Editing a nanobody against the kinase RsbW

The target was the serine/threonine-protein kinase RsbW from Nocardioides scoriae. The site on it was mostly helical, with a largely acidic stretch lying beside a hydrophobic patch. All structures and outcomes here were computed, and none came from a measurement.

Target sequence: MTSTSVVTPEGPTVSNRPDVELRLPAESAYVAVLRMTTAGLAARLDFTLDDIEDLRMAVGEACALVLEHASARGDLRASFDLSDGSIRVSISADSEPGSEPDSDSFGWQVLTALTSDVRTHREGALLWVSFTVRSSITA

Starting nanobody, 117 residues: EVQLVESGGGLVQTGGSLRLSCTASGSIERLYIMGWYRQVPGTQYELVAGIKRGRILLYEDSVKGRFTISRDNAKNTLYLQMNSLKPEDTGMYYCAGLDAETNDESWGQGTQVTVSS

This is the structural model for those sequences.
């Protein structure tokens, strides 16, 4: 993907700075912080309570997917891009070489069922999982 | 924290029906998403059907029209009604759920379904 999609194909000068970023220890105990932060951000997007609950669950599952094989000394990172009526979330952690999210897992199935445009990729040691949730009011 | 126990499995002939039950030890309402998984011999685990609170989330393609997932909060029970059973449906069936507040997964021990010709 040469930065193609709804975004102009990437070149050396193209940057995509997220609206909000968090960096936390790569430990399951900190997933609750991401879930709470995500709910707060969604309040700005005219999300229903059901939308917020779906988003919180999706964030939790994405975190579990990247943490499954997380390296002991890495970080858990989250990036949030807010648009009118939607939020794009990207979750990453440093992971063991060669590991991939288990696309047959319960967590993966939940994530793909609750959200749209679920993607994974590996960038060096970082394993990324990203997805979009749209408000049921504006969608 | 929430414990899930499956029942209702057994031996049934092709074309028959079976109803699986999954009873929760605590309030089933704590489980935002619940589903039935199966491990069919020679395959990996697959999600058969999923439900979000009281709304159907998905069915695996091969069971659409034959299986029905439902949830009875008053009885703390998730059901899978399986009709028109085929030998390919043979496997161990598991109930699973996700805690709405923690994302913790709960899994049952499984119940065997065997469909004979």
């Amino acid at each position: 993907m040469t930065s193609t999609s709804v975004v102009t194909p990437e070149g050396p000068t193209v940057s995509n700075r997220p609206d909000v970023e968090l960096r936390l220890p790569a430990e399951s105990a900190y997933v609750a912080v991401l879930r709470m932060t995500t709910a707060g951000l969604a309040a700005r997007l005219d999300f229903t309570l059901d939308d917020i609950e779906d988003l919180r669950m999706a964030v939790g599952e994405a975190c579990a997917l990247v943490l499954e094989h997380a390296s002991a000394r890495g970080d858990l990172r989250a990036s949030f891009d807010l648009s009118d009526g939607s939020i794009r979330v990207s979750i990453s952690a440093d992971s063991e070489p060669g590991s991939e999210p288990d696309s047959d897992s319960f967590g993966w199935q939940v994530l793909t069922a609750l959200t749209s445009d679920v993607r994974t990729h590996r960038e060096g040691a970082l394993l990324w999982v990203s997805f979009t949730v749209r408000s049921s009011i504006t969608a | 924290e929430v414990q899930l126990v499956e029942s209702g499995g057994g031996l049934v002939q092709t074309g028959g029906s079976l109803r699986l039950s999954c009873t929760a030890s605590g309030s089933i309402e704590r489980l935002y998403i619940m589903g039935w998984y199966r491990q069919v011999p020679g395959t990996q685990y697959e999600l058969v059907a999923g439900i979000k609170r009281g709304r159907i989330l998905l069915y695996e393609d091969s069971v659409k029209g034959r299986f029905t997932i439902s949830r009875d909060n008053a009885k703390n029970t998730l059901y899978l009604q399986m009709n028109s059973l085929k030998p390919e449906d043979t496997g161990m069936y598991y109930c699973a759920g996700l805690d709405a507040e923690t994302n913790d997964e709960s899994w049952g021990q499984g119940t065997q379904v065997t469909v004979s010709s």

Residues are numbered sequentially along each chain, not by an antibody scheme. On the target, the acidic stretch comprised Asp50, Glu53, Asp54 and Glu61, with Arg35 and Arg56 nearby, while Met57, Phe106, Val110, Ala113 and Leu114 supplied the hydrophobic surface. Each mutant was made from the best design so far, the incumbent, and compared with it.

The first mutant changed Gly97 to Met in the binder's CDR3, and with that edit in place the predicted binding was worse. Glycine had only grazed target Phe106, and methionine did no more. Elsewhere, binder Tyr37 gained packing against target Gln109 and binder Arg55 gained a salt bridge to target Asp50, so the contacts did not explain the decline. The starting design remained the incumbent.

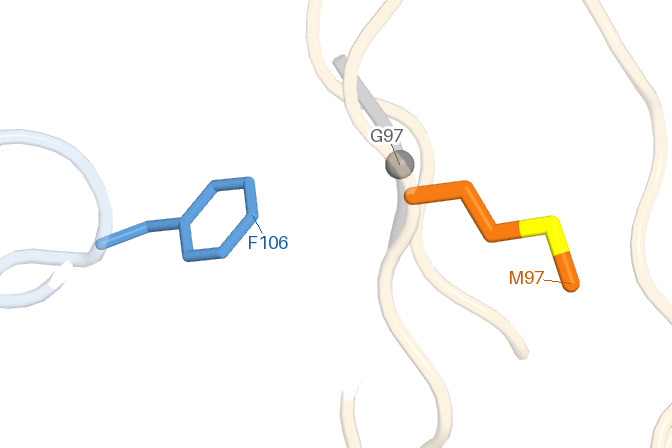
Gly97 to Met beside target Phe106, with the old side chain in gray, the new one in orange and the target in blue. These views use one predicted model apiece and draw its polar contacts as dashes; the text follows the consensus of the predictions, so the two can differ.

Next came Glu101 to Ala, also in CDR3. Put simply, the binder was predicted to stick about as before. Alanine kept the backbone hydrogen bond to target Arg35 but gave up the salt bridge to target Arg56. That charge pair seemed to count for little in this background, and the edit was not kept.

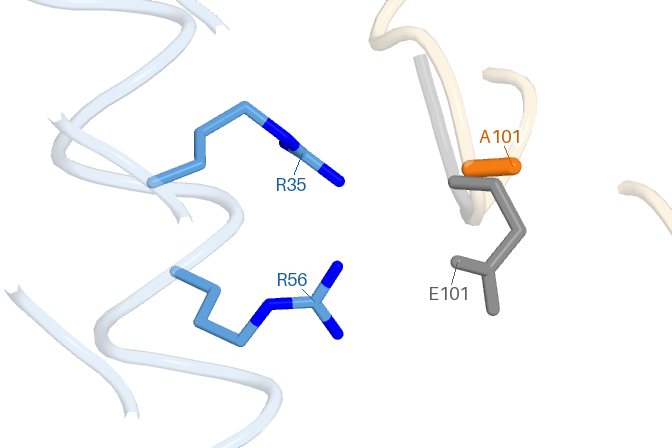
Glu101 to Ala, with target Arg35 and Arg56.

In CDR2, Lys52 to Arg probably boosted affinity, according to the model. Lysine had formed a salt bridge with target Asp54, and arginine both kept it and packed against that residue. Nearby, binder Arg55 gained packing and a salt bridge with target Asp50. Arginine's broad, flat guanidinium group offers more ways to meet a carboxylate than lysine's amine does, which may have helped seat the loop on the acidic stretch. This mutant became the incumbent.

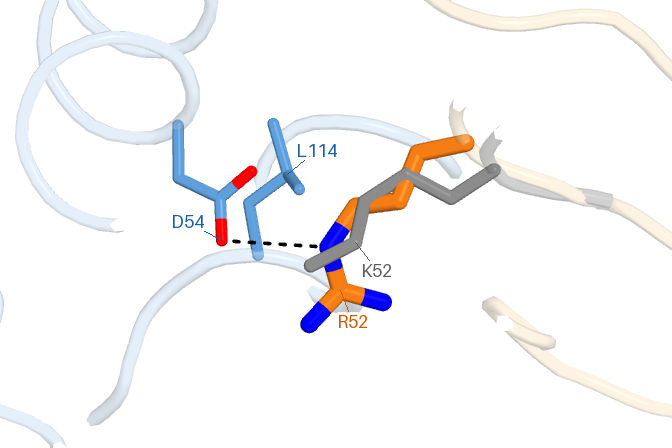
Lys52 to Arg, with target Asp54 and Leu114.

Leu58 to Phe, further along CDR2, was flagged by the prediction as probably looser than the incumbent. Leucine had just brushed target Ala113, whereas phenylalanine found no lasting contact, and binder Tyr37 lost its hydrogen bond to the backbone of target Phe106. The larger ring apparently added nothing useful at this edge of the site, so leucine stayed.

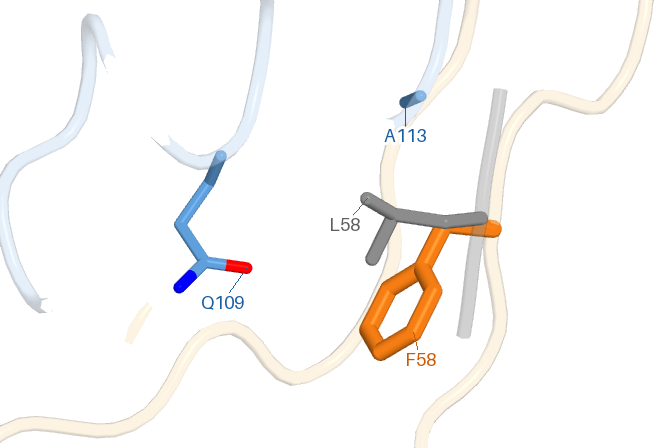
Leu58 to Phe, with target Gln109 and Ala113.

Glu101 to Ala was then tried on the Arg52 background, where the modelled binder plausibly bound worse. As before, the backbone hydrogen bond to target Arg35 survived and the salt bridge to target Arg56 disappeared. The contacts did not show why the same loss mattered more now, but it was a reminder that a neutral result need not transfer between backgrounds. Glu101 was retained.

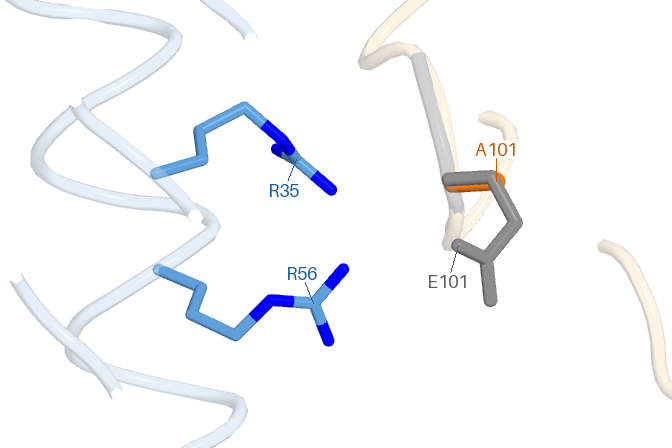
Glu101 to Ala, shown against target Arg35 and Arg56.

Changing Leu58 to Ile was predicted to make the binder stick less tightly. Isoleucine touched target Ala113 as lightly as leucine had, but binder Tyr37 lost its bond to the backbone of target Phe106, and binder Arg55 no longer packed against target Asp50. The two side chains are equal in size and differ in where they branch, so shape may have mattered here. The edit was dropped.

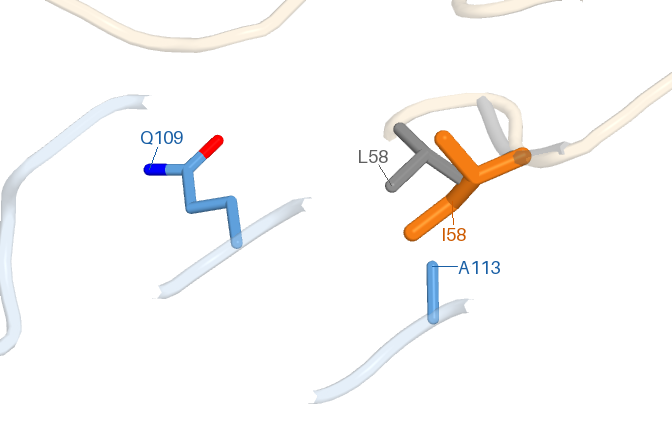
Leu58 to Ile, with target Gln109 and Ala113.

Per the model, Gly54 to Asn in CDR2 probably raised affinity. Neither residue made a steady contact with the target. Binder Leu58, however, now rested against target Ala113, while binder Tyr37 lost its hydrogen bond to the backbone of target Phe106. Replacing a flexible glycine may have favored a useful loop shape, though the contacts alone did not establish that. Asn54 was carried forward alongside Arg52.

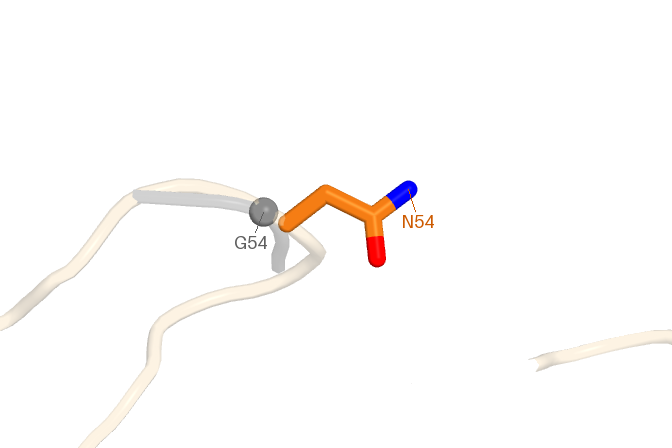
Gly54 to Asn, with no target residue close enough to be drawn.

Leu58 to Phe came up again on this new incumbent and was computed to be probably looser. This time leucine had real packing against target Ala113 to lose, and phenylalanine reduced it to a glancing touch. Together with the isoleucine result, that suggested that the position preferred leucine's particular shape over hydrophobic bulk in general. Leu58 stayed.

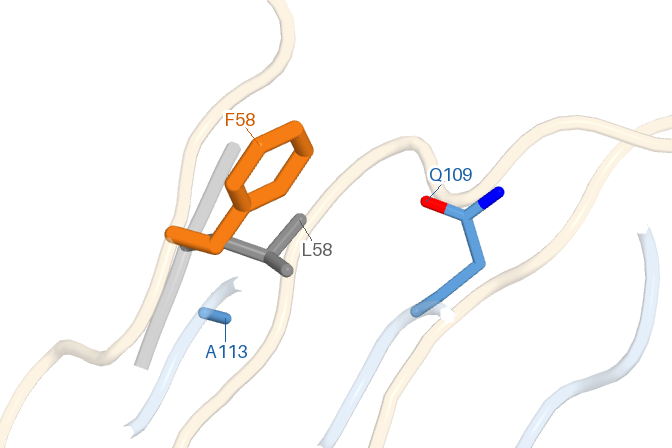
Leu58 to Phe, shown near target Gln109 and Ala113.

With Asn103 changed to Val in CDR3, the predicted binding was far worse. Asparagine had hydrogen-bonded to target Arg35, Glu61 and the backbone of Met57, while packing against target Met57 and Gly60. Valine lay against target Met57, Gly60 and Glu61 but made none of those bonds. An amide can both donate and accept hydrogen bonds, and a nonpolar group of similar size probably left those polar partners unsatisfied. The incumbent stood.

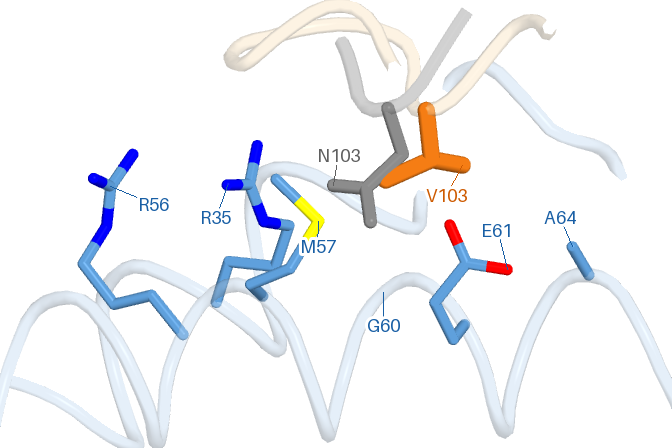
Asn103 to Val among target Arg35, Arg56, Met57, Gly60, Glu61 and Ala64.

The next mutant changed Leu98 to Asn in CDR3. In short, it was expected to hold the target far less tightly. Leucine had nestled against target Met57, Glu61, Phe106 and Val110. Asparagine gained a hydrogen bond to target Glu61 but kept only the Phe106 packing, and binder Ile33 also lost its contact with target Met57. The new bond was evidently poor compensation for putting a polar group in a mostly greasy spot, and the edit was discarded.

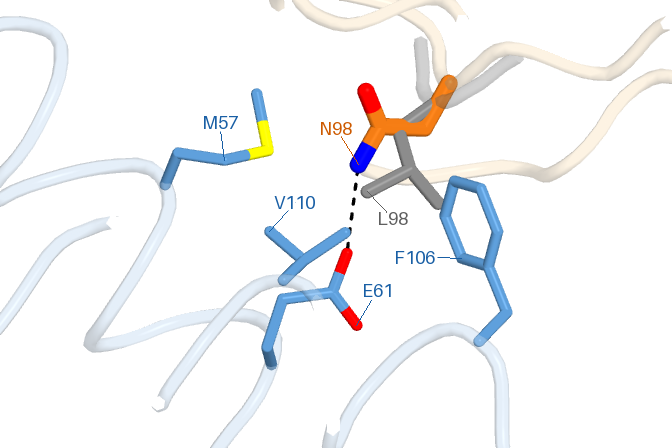
Leu98 to Asn, with target Met57, Glu61, Phe106 and Val110.

Reverting Arg52 to Lys probably lowered affinity by a large margin, according to the model. Lysine still packed against target Asp54 and formed the salt bridge, so the visible losses lay elsewhere. Binder Ile33 came away from target Met57, binder Leu47 lost a backbone hydrogen bond to target Gln109, and binder Arg55 stopped packing against target Asp50. Arginine may therefore have supported the seating of the wider interface, beyond supplying a charge. It was kept.

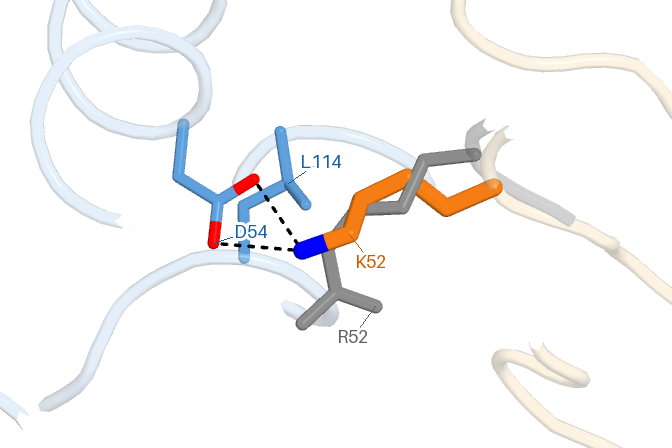
Arg52 to Lys, with target Asp54 and Leu114.

Two CDR3 edits then came together, Leu98 to Ile and Glu105 to His, and the prediction marked the pair as probably tighter than the incumbent. Isoleucine preserved the packing against target Met57, Phe106 and Val110, though not Glu61. Binder Glu105 had held a negative charge close to target Glu61, whereas histidine hydrogen-bonded to that residue and packed against it, still touching target Phe106. In the binder's framework, Tyr37 regained its bond to the backbone of target Phe106, and Tyr45 gained a backbone hydrogen bond to target Gln109. Relief of charge repulsion was a reasonable explanation, but neither edit was tested alone. Both entered the incumbent.

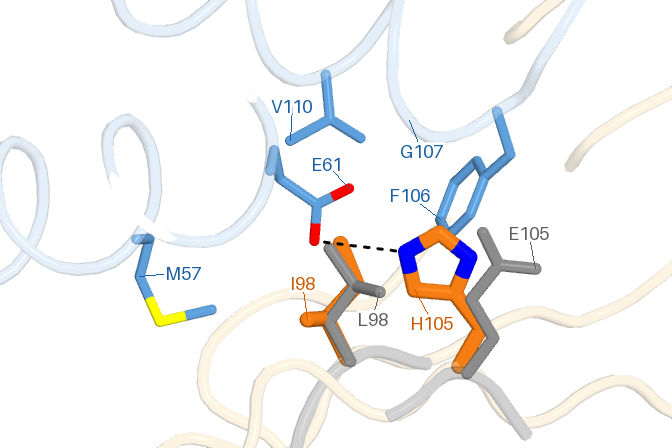
Leu98 to Ile and Glu105 to His, with target Met57, Glu61, Phe106, Gly107 and Val110.

With Ala96 to Trp and Glu101 to Tyr both in place in CDR3, the modelled binder plausibly bound worse. Tryptophan kept alanine's contact with target Phe106 and also reached Val110. Tyrosine kept the backbone bond to target Arg35 but lost the salt bridge to Arg56. Hydrogen bonds from binder Tyr37 to the backbone of target Asp104, and from binder Tyr45 to target Gln109, also went. The lost charge, the added bulk or both could have been responsible, and neither edit was kept.

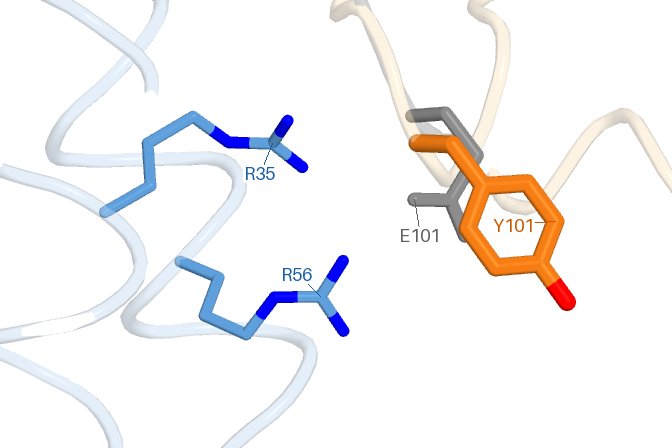
Glu101 to Tyr, with target Arg35 and Arg56.

Another mutant combined Arg55 to Gly in CDR2 with His105 to Lys in CDR3, and it was predicted to stick less tightly. Glycine abandoned arginine's salt bridges to target Asp50 and Asp54. Lysine formed a salt bridge with target Glu61 but lacked histidine's packing against Glu61 and Phe106. Binder Tyr32 gained packing against target Asp54 and Leu114, while binder Ile33 lost it with target Met57 and Leu114, as did binder Arg52 with target Asp54. The new charge pair apparently could not cover the losses, although the blame could not be split between the edits. Both were dropped.

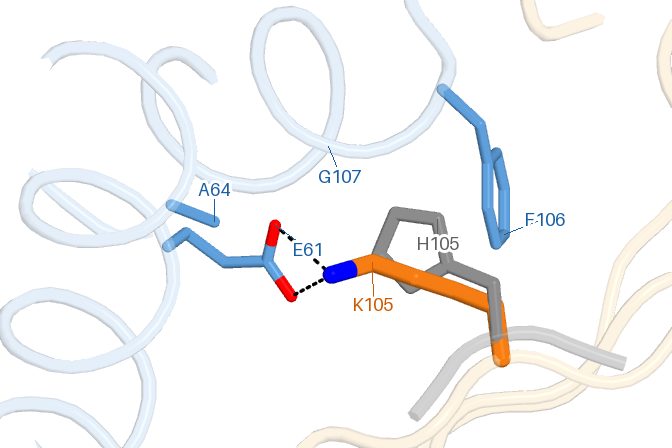
His105 to Lys, with target Glu61, Ala64, Phe106 and Gly107.

Per the model, His105 to Ala on its own probably cut affinity sharply. Alanine lost the hydrogen bond and packing with target Glu61 and only skimmed target Phe106. The bonds from binder Tyr37 to target Phe106 and from binder Tyr45 to target Gln109 vanished too. Since alanine also carried no negative charge, histidine seemed to contribute something beyond avoiding repulsion, and it stayed.

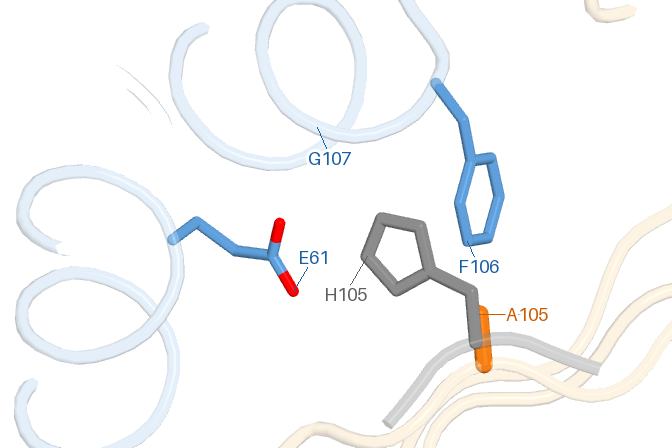
His105 to Ala, with target Glu61, Phe106 and Gly107.

Gly97 to Ala in CDR3 was computed to be probably indistinguishable from the incumbent. Both residues made only faint contact with target Phe106, and binder Ile33 lost its packing against target Met57 without evident cost. The position may have had room for a methyl group but not for methionine, although the two were tried on different backgrounds. Glycine was retained.

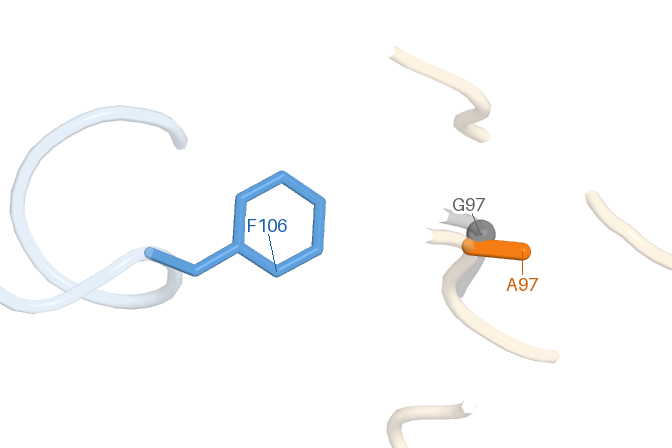
Gly97 to Ala beside target Phe106.

The best design overall carried Lys52 to Arg, Gly54 to Asn, Leu98 to Ile and Glu105 to His. It was predicted to bind far better than the starting nanobody, and its interface was modelled with confidence.

Final sequence: EVQLVESGGGLVQTGGSLRLSCTASGSIERLYIMGWYRQVPGTQYELVAGIRRNRILLYEDSVKGRFTISRDNAKNTLYLQMNSLKPEDTGMYYCAGIDAETNDHSWGQGTQVTVSS

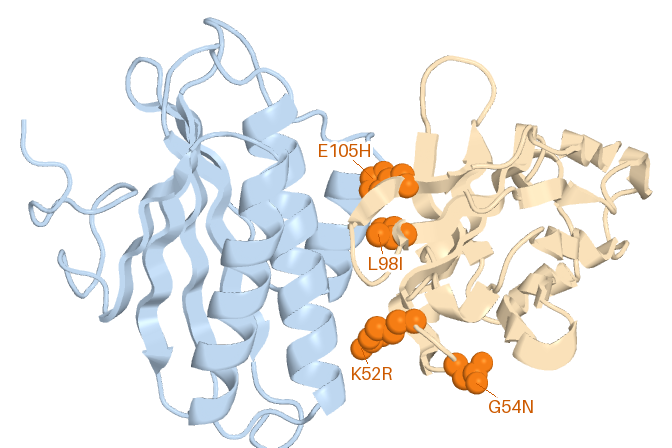
The whole final complex, with the target in pale blue, the binder in pale orange and the side chains that differ from the start as orange spheres.

For the target's acidic stretch, the predictions favored arginine in the binder's CDR2. Arg52 against target Asp54 did better than lysine in both directions of the swap. Binder Arg55 bridged target Asp50 and Asp54, though its contribution was never isolated. In the same loop, asparagine was preferred to glycine at 54, and leucine to phenylalanine or isoleucine at 58, beside target Ala113.

In the binder's CDR3, the predictions favored a branched hydrophobic residue at 98 to cover target Met57, Phe106 and Val110, asparagine at 103 to hydrogen-bond with target Arg35, Met57 and Glu61, and histidine at 105 to meet both target Glu61 and Phe106. They also leaned toward keeping binder Glu101 opposite target Arg56 and a small residue at 97. The largest predicted penalties, and so the changes most worth avoiding, came from making 98 polar, making 103 nonpolar, trimming 105 to alanine and returning 52 to lysine.